User: The target is the type I restriction enzyme R protein N terminus (HSDR_N) from Halobacteria.

Target sequence: MTSEKTTSTSITDHSGLAEQLLRVYENFADEFSRRDVPVHLSNVAREGKYLKGKKLGQHPERFVEQYLIWPTLELLDYEFWAQPYGYPKWDKTRPDFAIKNFDCGLDCAVIGEVKTPNKFEYGKEQMEDYLKSDLGEATVGITTDGVRWNIEARPEKSSELLEVVDVNFHDVVRKLPSRHEERESYPSHRTRQEMEMVELLKRESVEGKAAKALTEAVGE

Starting minibinder sequence: MKVKLIKKKLIFKEGDNSAFNLILEVDKDGKKRNLFVEYNKGRRQLHLYESDKDLKELEDLIDKGEYPEGKDVLNSFDEEEVEQIKKFIDKEIQ

A model of the two together, with the target as the first chain:
Amino acid sequence: MTSEKTTSTSITDHSGLAEQLLRVYENFADEFSRRDVPVHLSNVAREGKYLKGKKLGQHPERFVEQYLIWPTLELLDYEFWAQPYGYPKWDKTRPDFAIKNFDCGLDCAVIGEVKTPNKFEYGKEQMEDYLKSDLGEATVGITTDGVRWNIEARPEKSSELLEVVDVNFHDVVRKLPSRHEERESYPSHRTRQEMEMVELLKRESVEGKAAKALTEAVGE
Amino acid sequence: MKVKLIKKKLIFKEGDNSAFNLILEVDKDGKKRNLFVEYNKGRRQLHLYESDKDLKELEDLIDKGEYPEGKDVLNSFDEEEVEQIKKFIDKEIQ
Repeated sequence: MTSEKTTSTSITDHSGLAEQLLRVYENFADEFSRRDVPVHLSNVAREGKYLKGKKLGQHPERFVEQYLIWPTLELLDYEFWAQPYGYPKWDKTRPDFAIKNFDCGLDCAVIGEVKTPNKFEYGKEQMEDYLKSDLGEATVGITTDGVRWNIEARPEKSSELLEVVDVNFHDVVRKLPSRHEERESYPSHRTRQEMEMVELLKRESVEGKAAKALTEAVGE
Repeated sequence: MKVKLIKKKLIFKEGDNSAFNLILEVDKDGKKRNLFVEYNKGRRQLHLYESDKDLKELEDLIDKGEYPEGKDVLNSFDEEEVEQIKKFIDKEIQ
């Protein structure tokens, strides 16, 4: 007799990744409560509200890195240097981080810029300037405010920028309850499904997309 | 380079994920500066800020759990100097 085999091999730890990212956002919101700082995630995600306040005790980008961006990078299987030493291509500034374990089949630098919410576009412009300032080896640039993730590639010896990934969790994050006490049966099943786009950001997924983009650019 | 602790304040602690604000006096090449410092212990992540504020003002800010506006001066220090500062802080927050 064939047993009652639940054929759901939904390895659902992909939905585990979405839930783990939601927990990152919950922990991010919880830290405001620990510091007695009022927060509404929608306002943080849209306006950078309360991140500017002296009550945080940290510069906003440092707070966002510590409680949102670094935990998300780790969840996505990235290893990184915060404040990379000896990253030498740009005389006037250093990127906010660099990835150590990226393999797209090419020698490439992988660098990142962090901004608070509402400053994403400035960060993207800054990243694009970095990518174009030295047209040597292939370079991959990650721009994020913790809610939106944009990844671009610049092929070796090229001024061309290729979009690899652009993921924006804004519509999901703005729906999340900010206070611990309001998180009863939330998030809904639909919210979890919307968060599944986190799969596009996994290191292995981005490696494959970057390799494809950079290889096609050379072939052209 | 010589580093002296003026003041420290724990901002957050959860296991090894600890954030501190500090005021350090750094004497480099005979020039003394008071730096406002943000340090994450678990990641050994260091940020150094130079500000117009005098020491009393910096101490008042850190007591309030606040930070000054200031210029990020990490790039004024080479890798060995940055590591020296990190090791110094690690001992002071043990």

All structures and binding changes here come from computer prediction, not from lab measurement.

Is it true that the binder's H47F variant binds more poorly than the starting design?

Expert: Yes, it is predicted to bind more weakly. Binder His47, on the fourth strand, hydrogen-bonds to target Arg62 and rests against both Arg62 and Gln83. Phenylalanine keeps a ring but lacks the nitrogens for that bond. This may explain the loss, though the variant cannot be placed reliably on the target.

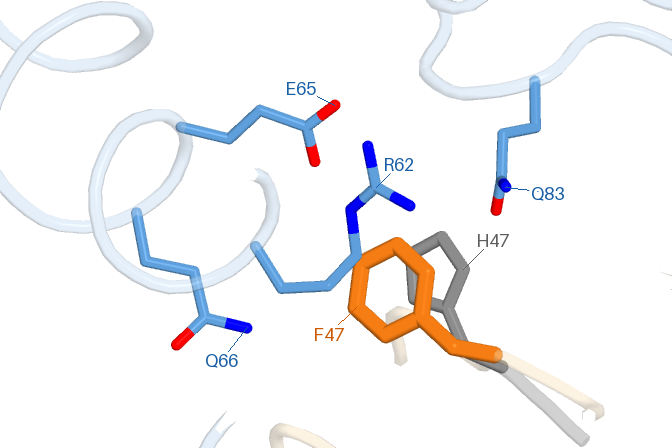
H47F beside target Arg62, Glu65, Gln66 and Gln83, with the old side chain gray, the new one orange and target residues blue. These views use one predicted model apiece and draw its polar contacts as dashes; the description keeps to bonds found in a majority of the models.

User: Does A19K+Q45M make this a better or a worse binder?

Expert: A worse one, by prediction. Binder Ala19, on the second strand, only grazes target Gln58 and Gln66. Binder Gln45, on the fourth, hydrogen-bonds to target Glu65 and Trp70 and lies against Trp70 and Ala82. Methionine cannot replace those bonds, and lysine adds bulk and charge. With no dependable model of the complex, either swap could be responsible.

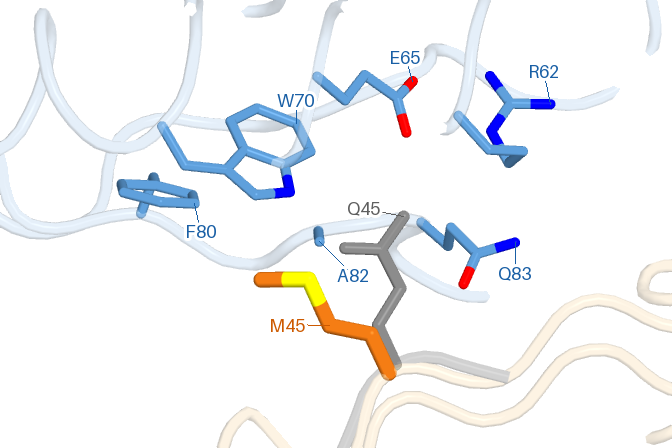
Q45M among target Glu65, Trp70, Phe80 and Ala82.

User: Estimate whether Y67V improves, impairs or maintains binding.

Expert: It improves predicted binding and becomes the best design so far. The binder's loop residue Tyr67 lies against target Gly57, Gln58 and His59. Valine keeps the last two contacts and trades Gly57 for Gly53. Elsewhere, binder Leu74 gains contact with target Arg94, while binder Gly65 loses its backbone bond to target Gly57. A compact aliphatic side chain may fit this surface better than a large ring.

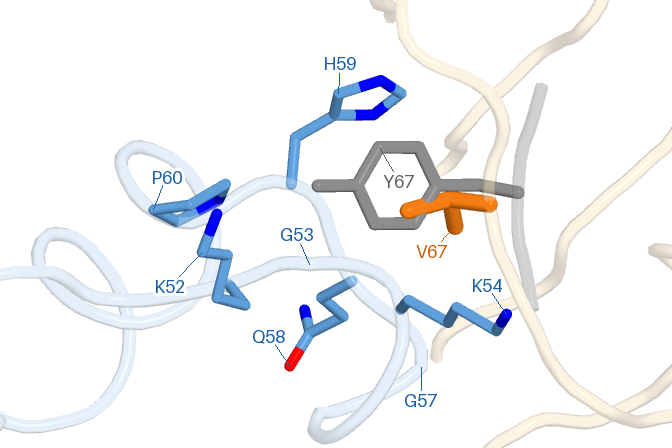
Y67V beside target Gly53, Gly57, Gln58 and His59.

User: Could adding I11L+N21Y boost binding?

Expert: No, predicted binding falls sharply. Binder Ile11, in a loop, only brushes target Arg35 and Gly57, while Asn21 on the binder's second strand hydrogen-bonds to the Gly57 backbone. Tyrosine may be too large for a spot where a short amide reaches the main chain, but the variant's placement is uncertain and neither swap is tested alone.

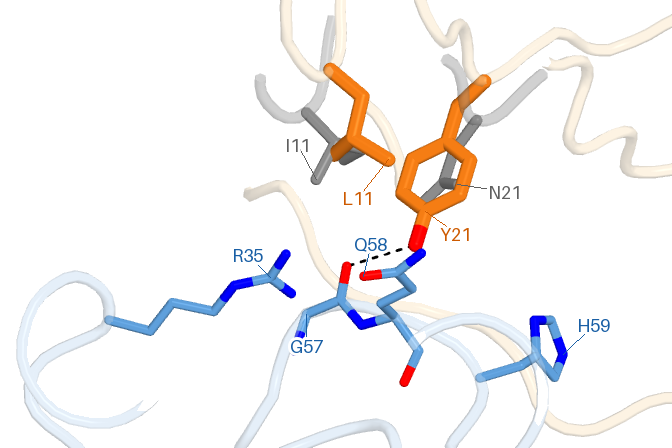
I11L+N21Y near target Arg35, Gly57, Gln58 and His59.

User: Would H47F make the binder better now that it carries Val67?

Expert: Probably not; it is predicted to be far worse than the best design so far. Here binder His47 hydrogen-bonds to both target Arg62 and Gln83. Phenylalanine still touches both but bonds to neither, and a new salt bridge from binder Glu14 to target Arg34 does not compensate. The site appears to need histidine's polar atoms as well as its shape.

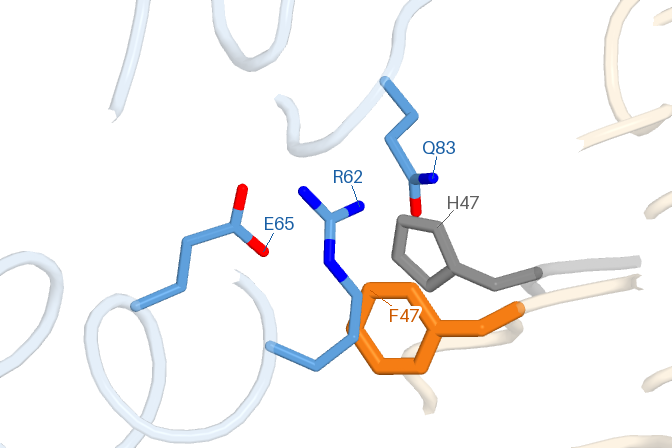
H47F beside target Arg62, Glu65 and Gln83.

User: Summarise the binding consequence of L46F.

Expert: Reduced binding is predicted. Leu46, on the binder's fourth strand, makes a backbone hydrogen bond to target Gln83, which Phe46 hardly reaches. Binder Val67 gains contact with target Gly57, but that is not enough. Since the lost bond comes from the main chain, the bulkier ring may act indirectly by shifting the strand.

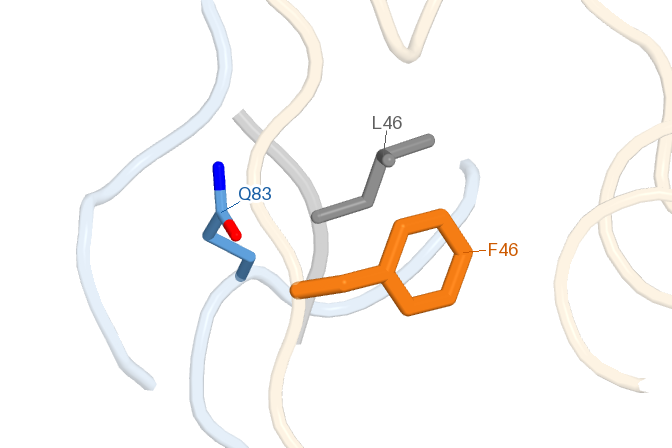
L46F next to target Gln83.

User: Is it true that E38N+E66S binds more poorly than the best design so far?

Expert: Yes, much more poorly in the prediction. Binder Glu38, on the third strand, hydrogen-bonds to both the backbone and side chain of target His59, and the binder's loop residue Glu66 leans on target Lys54. Both swaps shorten a side chain and remove a negative charge. Losing the hold on His59 is a plausible cause, but the swaps come together and yield no trustworthy bound structure.

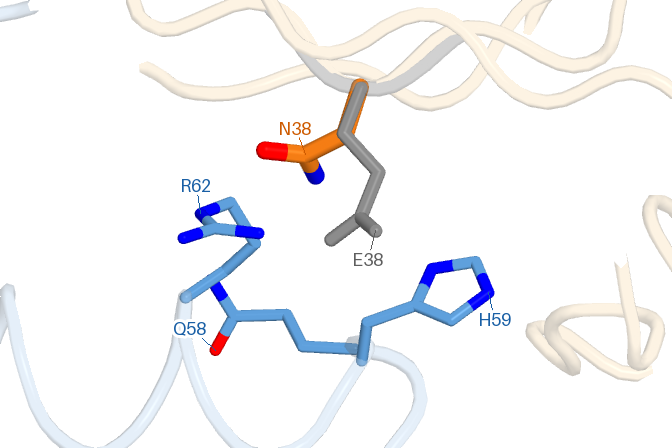
E38N laid onto the earlier design's pose, with target Gln58, His59 and Arg62.

User: Assess whether E14K+R43Y gives a better or a worse binder.

Expert: A better binder is predicted, and both loop swaps carry forward. Binder Arg43 touches target Trp70 and forms a salt bridge with Glu74. Tyr43 hydrogen-bonds to Glu74 and settles against Trp70, Glu74 and Phe80, plausibly suiting an aromatic patch with an acidic edge. Binder position 14 goes from no stable contact to grazing target Asn27. Binder Ile11 also gains contact with target Gln58, and binder Asn40 bonds to target Gln66, while binder Leu74 loses a backbone bond to target Arg94. Neither swap can take the credit alone.

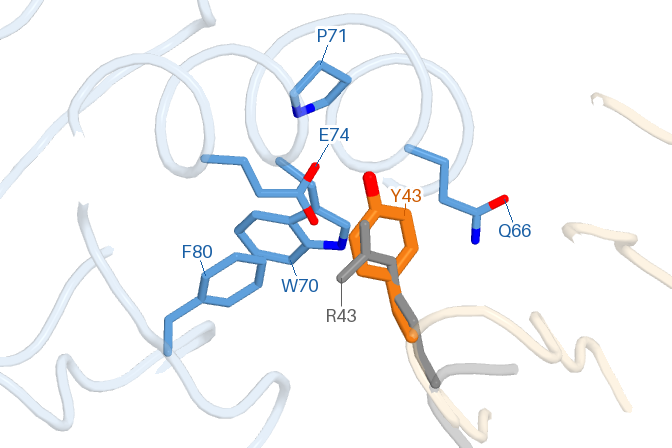
R43Y with target Trp70, Pro71, Glu74 and Phe80.

User: Is V67N likely to improve, impair or maintain binding?

Expert: It is expected to impair it. Binder Val67 touches target Gly53, Gln58 and His59. Asparagine keeps only His59, adding a hydrogen bond there, while binder Pro68 loses its backbone bond to that residue. The new polar contact seems a poor exchange for valine's broader packing.

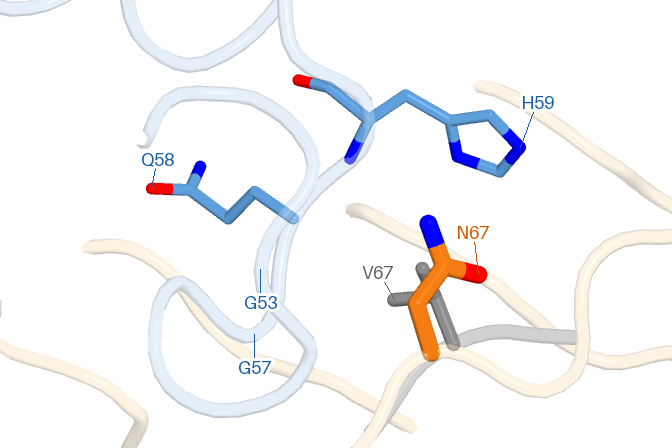
V67N beside target Gly53, Gly57, Gln58 and His59.

User: Could V67D strengthen binding?

Expert: No, modelled binding weakens. Like asparagine, aspartate bonds to target His59 but gives up Gly53 and Gln58. Binder Pro68 again loses its bond, and binder Asn40 lets go of target Gln66. This suggests that the position prefers a nonpolar side chain to a small polar one, charged or not.

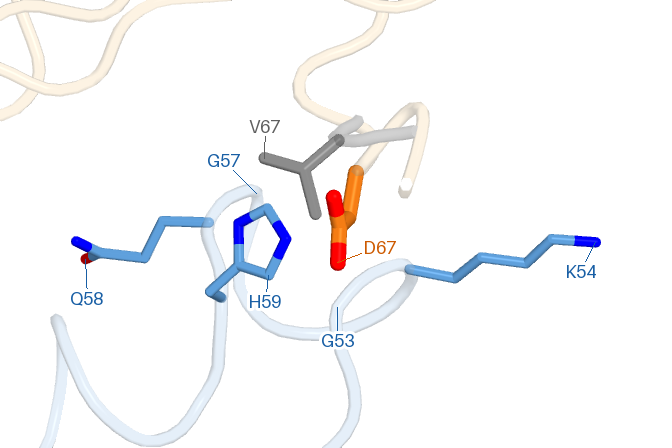
V67D near target Gly53, Lys54, Gln58 and His59.

User: Would N40S+V67T make the binder better?

Expert: Probably not; the prediction is far worse. Binder Asn40, on the third strand, touches and hydrogen-bonds to target Gln66, which the shorter serine scarcely reaches. Binder Thr67 resembles valine with a hydroxyl replacing one methyl. It bonds to the target's Gln58 backbone but stays packed only against His59. Both changes may contribute, in unknown shares.

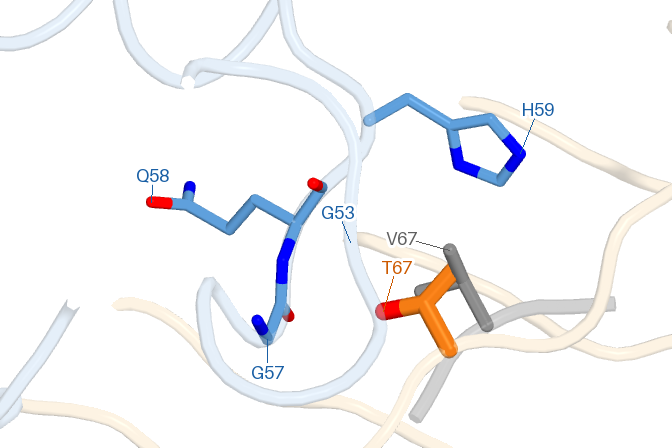
V67T with target Gly53, Gly57, Gln58 and His59.

User: Sum up what E66D does to binding.

Expert: Predicted binding is about the same, so the binder keeps Glu66. The shorter aspartate loses steady contact with target Lys54, and binder Tyr49 loses its hydrogen bond to target Arg62. Neither contact appears decisive in this setting.

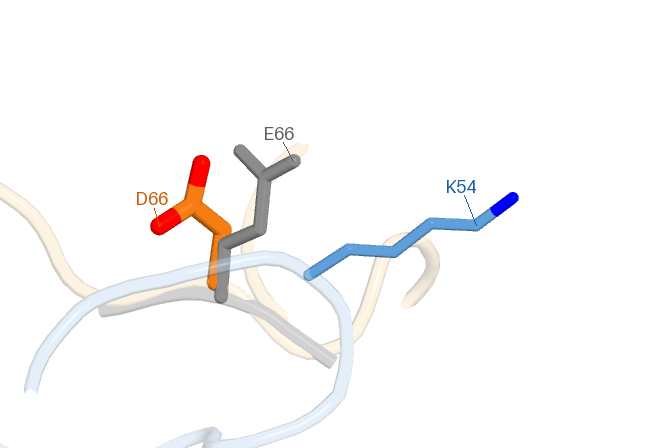
E66D next to target Lys54.

User: Is it true that G42K binds more poorly than the best design so far?

Expert: No, it is predicted to bind more strongly, and the swap is kept. Gly42, in a binder loop, has no lasting target contact. Lysine forms a salt bridge with target Glu74, already a partner of binder Tyr43, and the backbone bond between binder Gly65 and target Gly57 returns. The gain plausibly comes from pairing that acid with a positive charge while keeping the neighbouring ring.

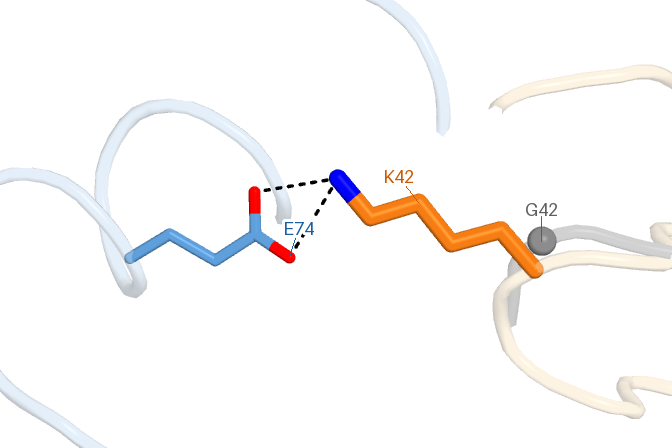
G42K next to target Glu74.

User: Does F12P+K13S turn it into a better or a worse binder?

Expert: A better one, as computed, and both swaps carry forward. In this binder loop, Phe12 rests on target Gln58 and Tyr67, while Lys13 has no steady partner. Afterwards, the Pro12 backbone hydrogen-bonds to target Arg34, and Ser13 to target Glu31 and Tyr67. Binder Asp16 replaces Asn40 as the partner of target Gln66, and binder Gly65 loses its backbone bond. Proline may stiffen the loop in a shape that presents serine's hydroxyl, though their effects are not separated.

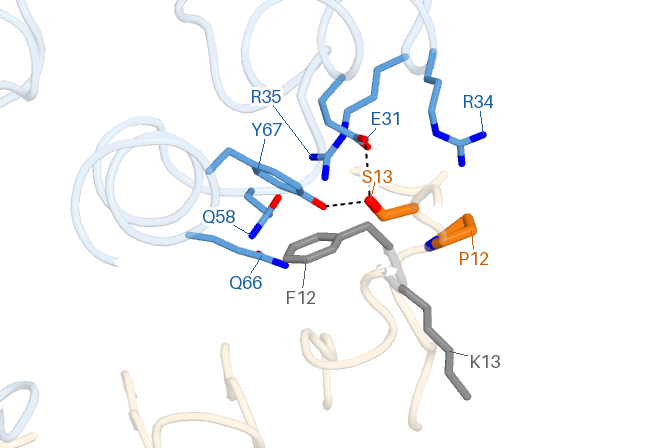
F12P+K13S among target Glu31, Arg34, Gln58, Gln66 and Tyr67.

User: Estimate the effect of P12K+D16L on binding.

Expert: It impairs predicted binding. Binder Lys12 loses proline's backbone bond to target Arg34 and only skims Glu31, Arg34 and Arg35. In the same loop, Leu16 cannot make aspartate's bond to target Gln66, although binder Asn40 regains that partner. A flexible, positive residue near two arginines may be unfavorable, but either swap could contribute.

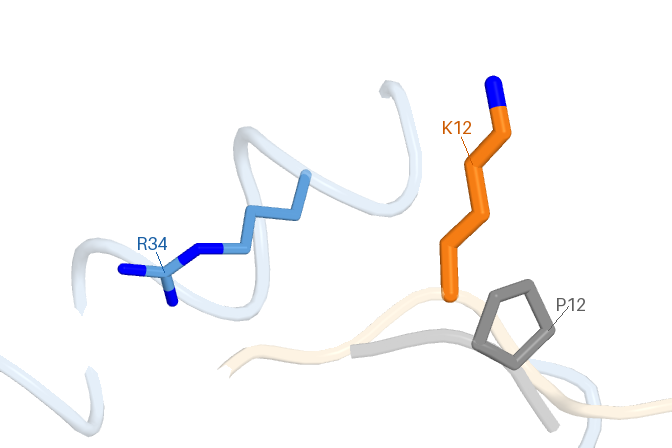
P12K beside target Arg34.

User: Could K14W+D16L boost binding?

Expert: No, predicted binding stays level, and neither swap is kept. Binder Lys14 now rests on target Arg34. Tryptophan covers Asp30 and Arg34 and makes hydrogen bonds with target Asp30, Glu31 and Ser33. However, binder position 16 again cedes target Gln66 to Asn40, and binder Ser13 and Tyr49 lose their bonds to target Tyr67 and Arg62, respectively. Gains and losses may cancel, or the Asp16 bond may matter little.

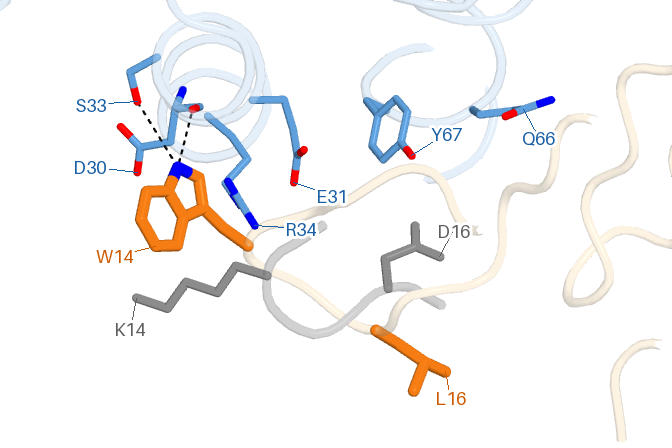
K14W+D16L with target Asp30, Glu31, Ser33, Arg34 and Gln66.

User: Would V67L+P68N make the binder better?

Expert: Probably not; modelled binding looks unchanged, so the best design so far stands. Binder Leu67 keeps target Gln58 and His59 but loses Gly53, and Asn68 lacks proline's backbone bond to His59. Farther away, binder Asn17 gains bonds to target Gln66 and Tyr67 as binder Ile11, Ser13 and Asp16 each lose an interaction. Leucine seems tolerated in this pairing, consistent with a preference for aliphatic side chains.

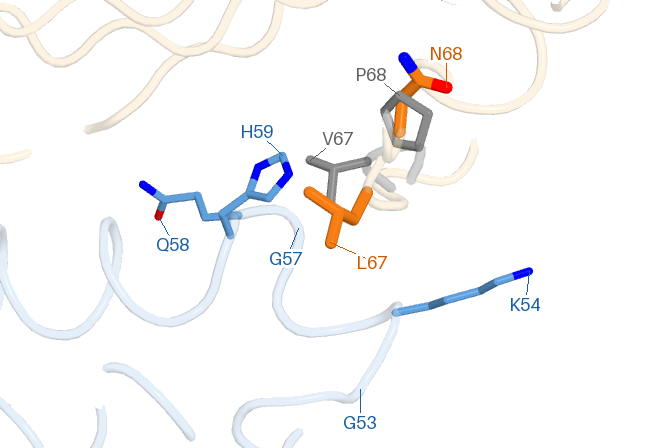
V67L+P68N near target Gly53, Gly57, Gln58 and His59.

User: Which design ranks best overall?

Expert: The one carrying F12P+K13S+E14K+G42K+R43Y+Y67V, which is predicted to bind far better than the start, with a confidently modelled interface.

Its sequence: MKVKLIKKKLIPSKGDNSAFNLILEVDKDGKKRNLFVEYNKKYRQLHLYESDKDLKELEDLIDKGEVPEGKDVLNSFDEEEVEQIKKFIDKEIQ

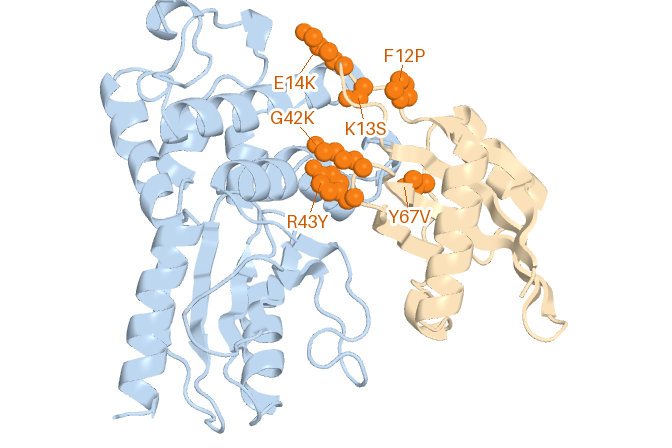
The whole final complex, with the target pale blue, the binder pale orange and side chains that differ from the start as orange spheres.

User: What does this target want from a binder?

Expert: The predictions favor polar side chains on the binder's strands: His47 for target Arg62 and Gln83, Gln45 for Glu65 and Trp70, Glu38 for His59, and Asn21 for the Gly57 backbone. The evidence is firmest for His47, the only one of these swapped alone.

In the binder's loops, they favor an aliphatic residue at 67 against target Gln58 and His59, and a positive charge at 42 for target Glu74. Paired swaps also support tyrosine at 43 against target Trp70 and Phe80, and Pro12 with Ser13 facing target Glu31, Arg34 and Tyr67.

They disfavor phenylalanine at binder positions 46 or 47, small polar residues at 67, and variants that replace the strands' hydrogen-bonding side chains. Extra contacts, like those of tryptophan at binder position 14, need not raise predicted affinity when others are lost alongside them.